Side-chain swaps in a minibinder against an Anaerotignum DUF6673 protein

The target was a DUF6673 family protein from Anaerotignum.

Target sequence: MAGIKINTGVIRLEVDCDGVKDEISFNPNDVIFMENIYRLMSELEKKKKAYEETEQKLNANTGIDENGIPVNMKERLSLISDICFYIKGQIDEVFGVGTSKKLFGNANTLEMFEQFFDGITPYIQSARESKLSQYKNSASRNVML

Starting binder sequence: MRSSSSSGSLVSTFLARFIIKMLKFVLIAPILQGNDGDPEERRRLFRRELRRIRRLIRRLERELRR

Backbone model:
């Protein structure tokens, strides 16, 4: 039976969160995917000011209790968890429902988000190089008439 | 004690590093690297936006050095 094959540029990667393996996929050639990444970046930049102002207010209160623990420790922890919750939701919106669970399980650390983007960057770069090679090959075929 | 200590800027430092990574991620996207036949006005606007992104990266990198 005759058929057609279409390669849209989907990248599929194994992820390993503390020994639990799963798979994610995304398409850096997809304009909607890249628009969503840009929107996430833009929204986070807008939120950065508010998060930093909150951190500054918390840091200005230097009160400690009798055990040497900041009187506002709960609020400091809440700020970090709020940021984690926000970024997890945005990752799910951009990469698909369930993605943040696969990547991070139940963990809430700021560093894990950096690990994720560092981890996928080489595959974006490889997709870029493959696309550039694809243009070169297409130009070569045109010349071979 | 010192409000400018590394523990006092944990969130600010993270946000700068993370936004830089995301901006660089956008800059390396394959869709932005293609040759296109866009009208000259669109090409000017596109290059202008890329310059804004690069300037923002440089500003955030300066913030991290403090």
């Amino acid at each position: 039976m005759a058929g057609i094959k279409i390669n849209t540029g989907v990248i599929r990667l194994e992820v390993d969160c503390d020994g639990v393996k799963d798979e994610i996929s995304f398409n850096p050639n997809d304009v909607i995917f890249m628009e969503n990444i840009y929107r996430l970046m833009s929204e986070l930049e807008k939120k950065k000011k508010a998060y930093e102002e909150t951190e500054q207010k918390l840091n200005a209160n230097t009160g400690i209790d009798e055990n040497g623990i900041p009187v506002n420790m709960k609020e400091r922890l809440s700020l970090i968890s709020d940021i984690c919750f926000y970024i997890k939701g945005q990752i799910d919106e951009v990469f698909g429902v369930g993605t943040s669970k696969k990547l991070f399980g139940n963990a809430n650390t700021l560093e894990m988000f950096e690990q994720f983007f560092d981890g996928i960057t080489p595959y974006i770069q490889s997709a870029r190089e493959s696309k550039l090679s694809q243009y070169k090959n297409s130009a070569s075929r045109n010349v071979m008439l | 004690m010192r409000s400018s200590s590394s523990s006092g800027s944990l969130v600010s430092t993270f946000l700068a590093r993370f936004i830089i990574k995301m901006l660089k991620f956008v800059l390396i996207a394959p869709i932005l690297q293609g040759n296109d036949g866009d009208p000259e006005e669109r090409r000017r606007l596109f290059r202008r936006e890329l310059r804004r992104i690069r300037r923002l990266i440089r500003r955030l990198e300066r913030e991290l050095r403090r």

All structures were computed, and each outcome came from comparing predicted interfaces rather than from measurement.

The first design made the binder swaps A16L+M22L. A16 had grazed target K48, while M22 had rested on target L40, M41 and F117. For this pair, predicted binding was steady. Both leucines kept those contacts, suggesting that leucine could fill methionine's hydrophobic site. The starting sequence remained the template, the best design so far.

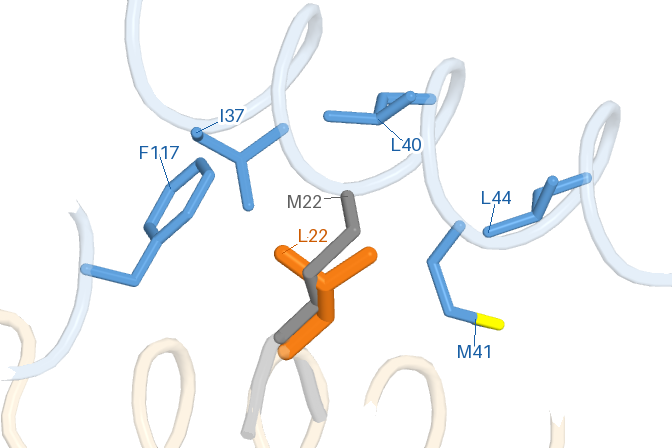
Binder M22L beside target L40, M41 and F117, with the old side chain gray, the new one orange and target residues blue. Dashes in these pictures mark polar contacts in a single prediction; only those that persist from model to model count as bonds in the text.

S9H+V11I changed a serine lying near target E55 and a valine set against target E55, L79 and I83. With both in place, modelled binding stayed level, and neither was kept. Contacts were unchanged, including the hydrogen bond to target E55 from position 11, which used the backbone and so probably tolerated a similar side chain.

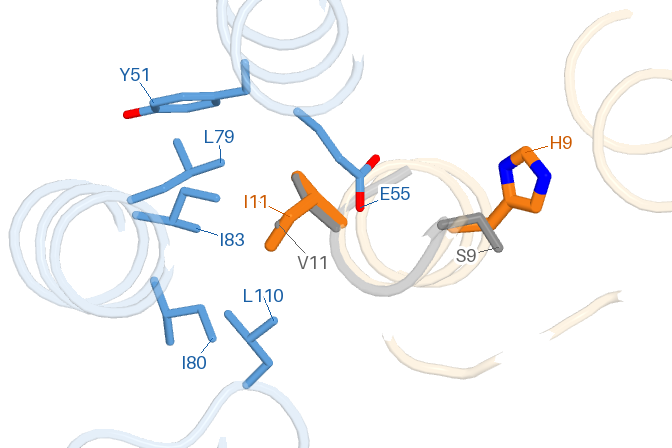
Binder V11I and S9H with target E55, L79 and I83.

In the template, F14 lay against target I87, L110, F113 and E114, L23 against target M41, and Q33 against target R128. F14L+L23I+Q33R sharply weakened predicted binding. The binder could not be placed reliably, leaving no contacts to explain the loss.

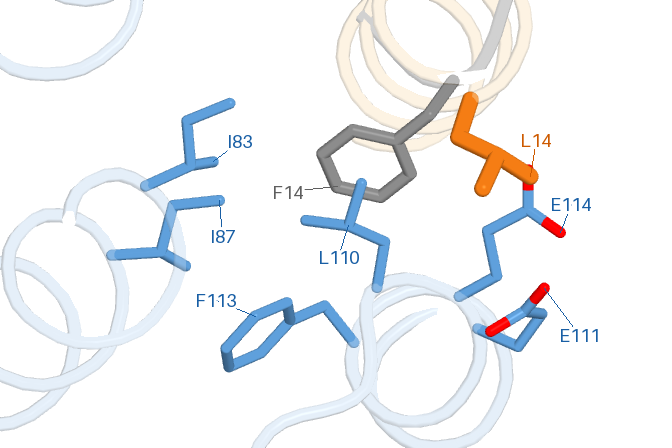
Binder F14L with target I87, L110, F113 and E114.

F14L+L60I paired the same phenylalanine swap with a change in the binder's second helix, where L60 met target K48. This design's computed binding was far weaker than the template's, again without a dependable pose. The shared F14L suggested that its largely hydrophobic site needed the aromatic ring, although that swap was never tested alone.

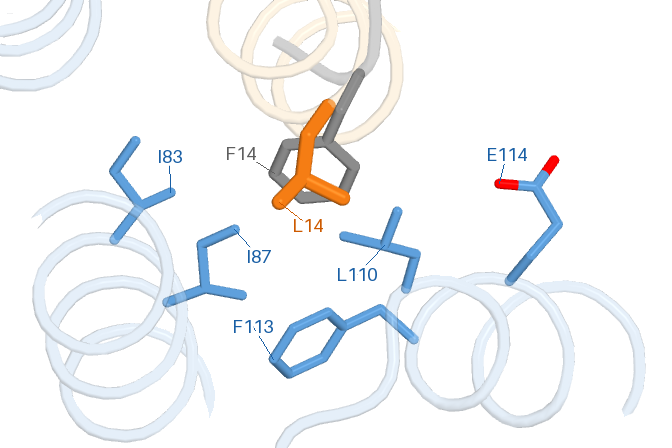
Binder F14L among target I83, I87, L110 and F113.

L23F+F25Y+L56N replaced the leucines touching target M41 and E45, respectively, and a phenylalanine surrounded by target M34, I37, F117, I120 and I124. For this design, predicted binding was lower. Binder F23 additionally reached target E45, which N56 hardly met. Y25 hydrogen-bonded to target T121 and the F117 backbone but left M34 and I120. The new bonds may not have repaid burying a hydroxyl, though either other swap could have contributed.

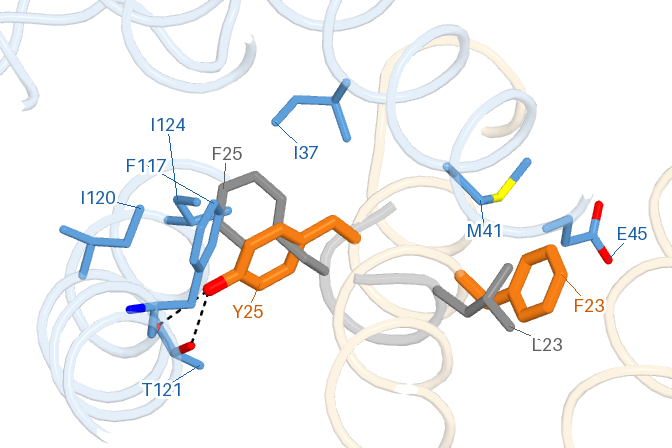
Binder F25Y and L23F with target M41, E45, F117 and T121.

L15F+R17Q+F18V altered the middle of the first helix. L15 had touched target L44, K48 and Y51, R17 had formed a salt bridge with target E114, and F18 had nestled among target L44, I87, F113, E114 and F117. With these swaps, modelled binding fell. The binder shifted and F15 added target K47 and I83, but Q17 lost the bridge and V18 retained only target F117. Those losses plausibly outweighed the added packing.

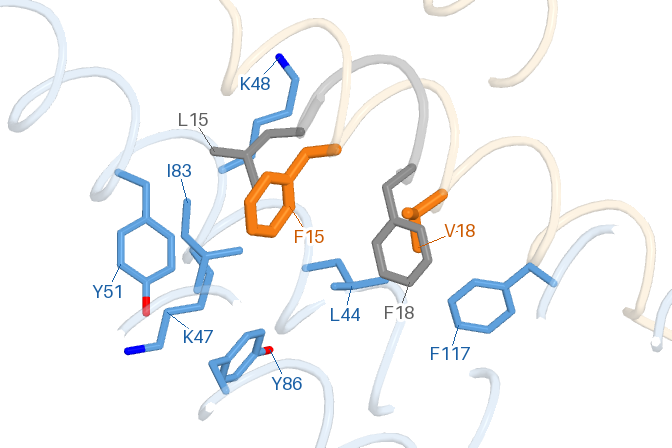
Binder L15F and F18V with target L44, K47, Y51, I83 and F117.

V11T+F18I+E49D changed that same F18, the valine beside target L79 and I83, and a glutamate hydrogen-bonded to target Y38. The combination greatly weakened predicted binding, and no trustworthy pose emerged. Added polarity, a missing ring and a shorter acidic side chain were all possible causes.

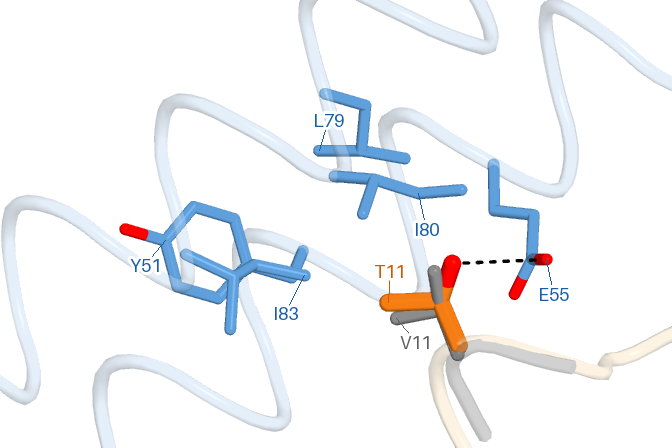
Binder V11T with target E55, L79 and I83.

R17E+L60T reversed the charge paired with target E114 and put a small polar residue where leucine had met target K48. Expected binding was much weaker than the template's. Repulsion between binder E17 and target E114 was plausible, but the pose was too uncertain to confirm it, and both designs that changed L60 had fared badly.

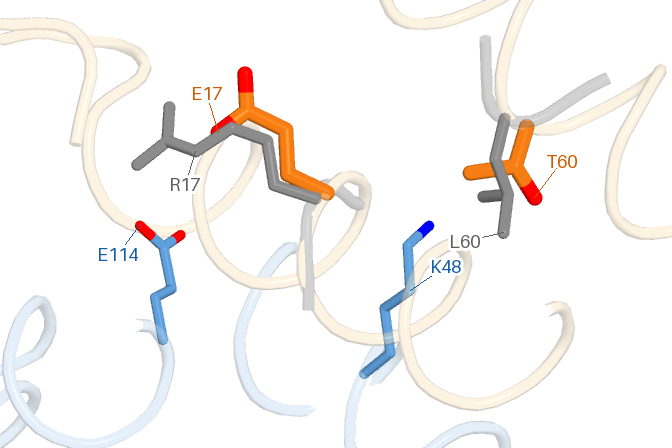
Binder R17E and L60T with target E114 and K48.

I28E+I31L involved the end of the first helix and the following loop, where I28 had touched target I124 and Q125, and I31 target V31 and M34. For this pair, predicted binding was higher. E28 formed a salt bridge with target R128, and L31 added target N29 to its contacts. Complementary charge and a better-fitting loop may both have helped. This design became the template.

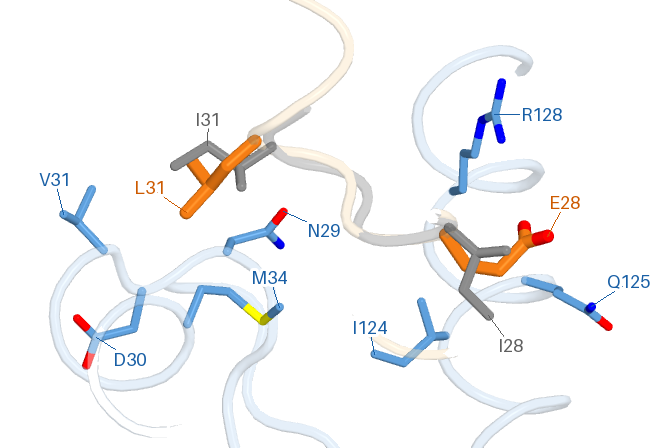
Binder I28E and I31L with target N29, V31, M34, Q125 and R128.

On the new template, F18I+L56Y replaced the ring contacting target L44, I87, F113 and F117 and the leucine against target E45. With both swaps, computed binding dropped. Y56 gained a hydrogen bond to target E45, but I18 no longer reached target L44 or I87, probably leaving the pocket underfilled.

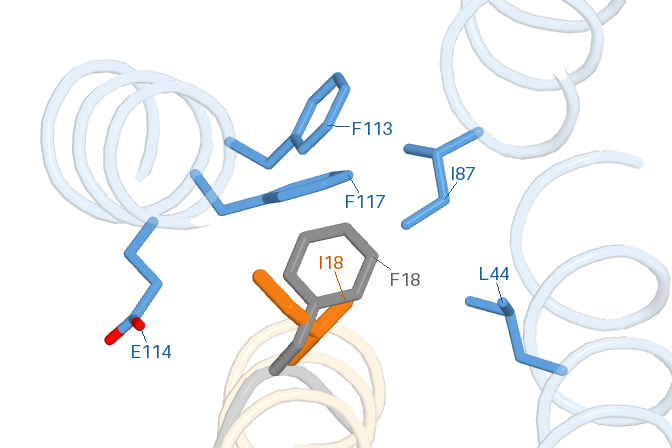
Binder F18I with target L44, I87, F113 and F117.

F18I+L32N combined the same pocket swap with a change at a loop leucine that had no consistent target contact. It weakened predicted binding. I18 again lost target L44 and I87, while the loop gained contacts elsewhere. The repeated loss pointed toward the missing ring, without clearing L32N.

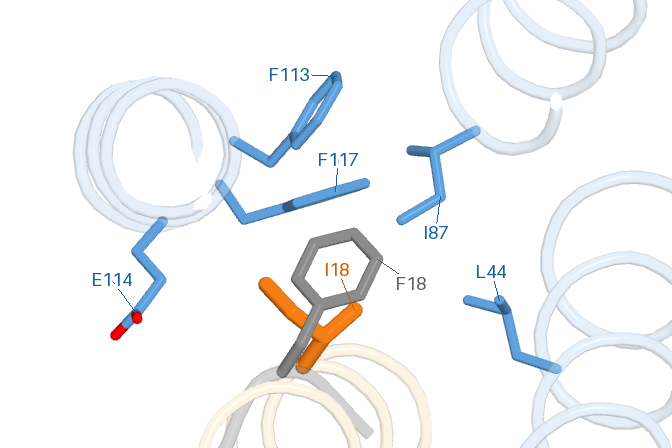
Binder F18I amid target L44, I87, F113, E114 and F117.

S12T+L15F+I19L ran along one face of the first helix. S12 had hydrogen-bonded to target E52 and E55, L15 had touched target K48 and Y51, and I19 target L44 and K48. Modelled binding was stronger than the template's. T12 kept the bond to target E52, F15 added target L44, K47 and I83, and L19 settled against target M41, L44 and E45. Fuller hydrophobic packing was a likely reason. L15F had earlier appeared in a losing design, so any benefit from it probably relied on its neighbours, which here included an intact F18. All three swaps entered the template.

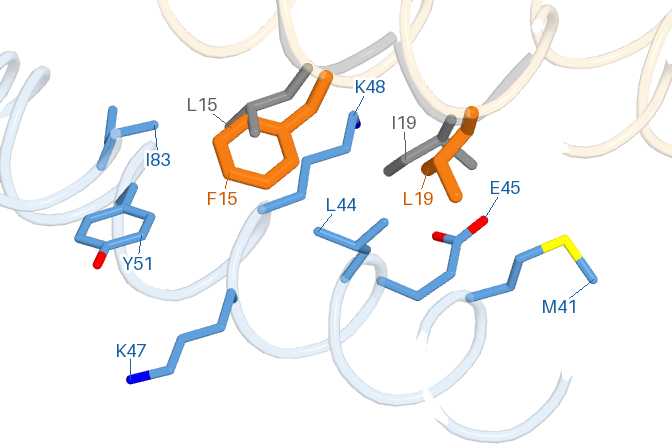
Binder L15F and I19L with target M41, L44, K47, Y51 and I83.

K21R+L23A changed a lysine salt-bridged to target D118 and the leucine covering target M41. For this design, predicted binding was lower. R21 bridged to both target E114 and D118, but A23 scarcely reached target M41. The extra charge pair apparently could not replace the hydrophobic contact.

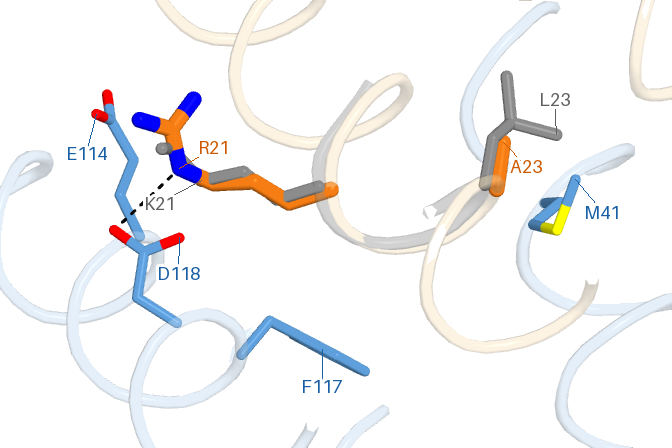
Binder K21R and L23A with target M41, E114 and D118.

Next came V11H+R17M+L19M. V11 had lain against target Y51, E52 and E55, R17 against target E114, and L19 against target M41, L44 and E45. With these swaps in place, computed binding fell steeply. No reliable arrangement of the complex emerged, so the cause stayed unresolved.

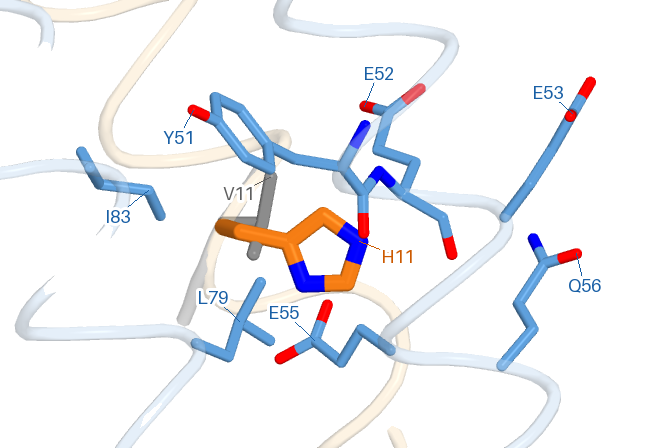
Binder V11H, laid onto the earlier design's pose, with target Y51, E52 and E55.

L10F+E28N replaced a leucine touching target I80 and L110 and a glutamate that, in this template, made a backbone hydrogen bond with target R128. The pair had essentially no effect on predicted binding and was not kept. F10 lost the leucine's packing, and N28 rested on target Q125 instead of bonding to R128. The contacts did not explain why these losses were tolerated.

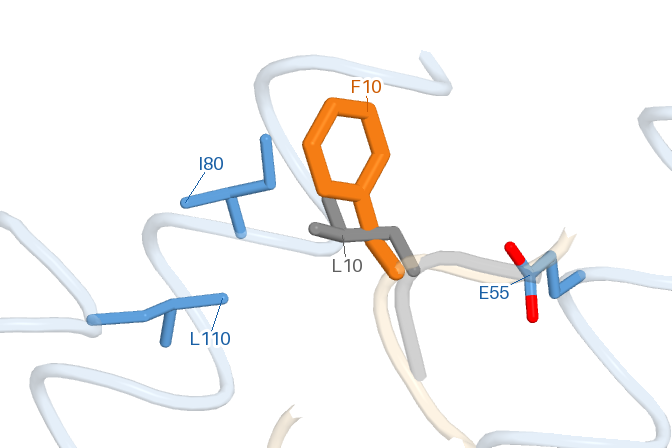
Binder L10F with target E55, I80 and L110.

V26A+L32N changed a valine seated among target M34, Y38 and M41 and the loop leucine, which now brushed target Y38. This design's expected binding was far weaker than the template's. A26 made only glancing contact, and N32 hydrogen-bonded to target Y38 while binder E49 lost its own bond there. A gap at position 26 was a plausible cause, though both designs containing L32N had lost ground.

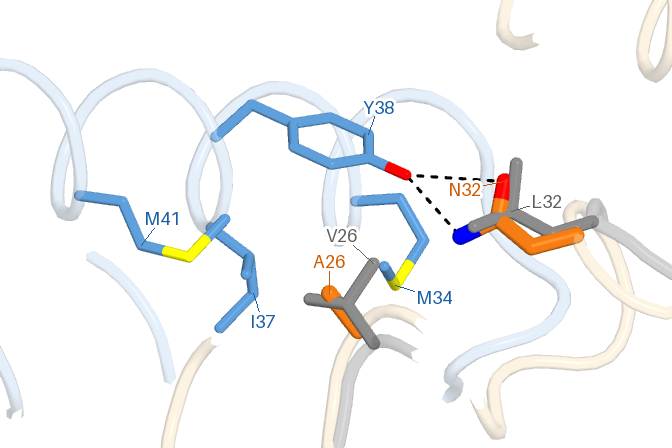
Binder V26A and L32N with target M34, I37, Y38 and M41.

The best design overall carried S12T+L15F+I19L+I28E+I31L. Its interface was confidently modelled, and its predicted binding was far stronger than that of the starting binder.

Final binder sequence: MRSSSSSGSLVTTFFARFLIKMLKFVLEAPLLQGNDGDPEERRRLFRRELRRIRRLIRRLERELRR

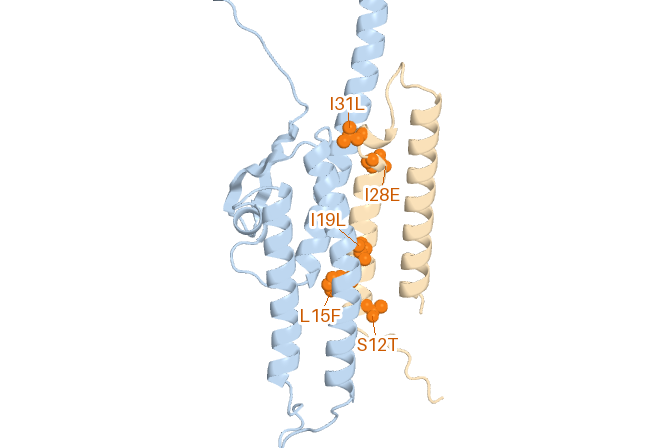
The whole final complex, with the target pale blue, the binder pale orange and side chains differing from the start as orange spheres.

The predictions favored a binder helix that filled the target's long hydrophobic surface with large side chains. Binder F14 and F18 sat against target I87 and F113, F15 against target L44, Y51 and I83, and F25 against target I37, F117 and I124. Nonpolar binder residues L19, M22, L23 and V26 surrounded target M41, and L31 extended the packing to target V31 and M34. Isoleucine at binder position 11 and leucine at 22 were tolerated.

Around that core, the favored design had polar partners: binder T12 for target E52, K21 for target D118, E49 for target Y38, R59 for target E45 and E63 for target K48. Glutamate suited binder position 28, near target R128, but did not appear essential. Because swaps always came in groups, the cautions remained inferences. The predictions disfavored designs that removed the rings at binder positions 14 or 18, trimmed 23 or 26 to alanine, made 11, 25 or 32 more polar, or replaced R17 or L60. New hydrogen bonds and salt bridges did not rescue designs that gave up core packing.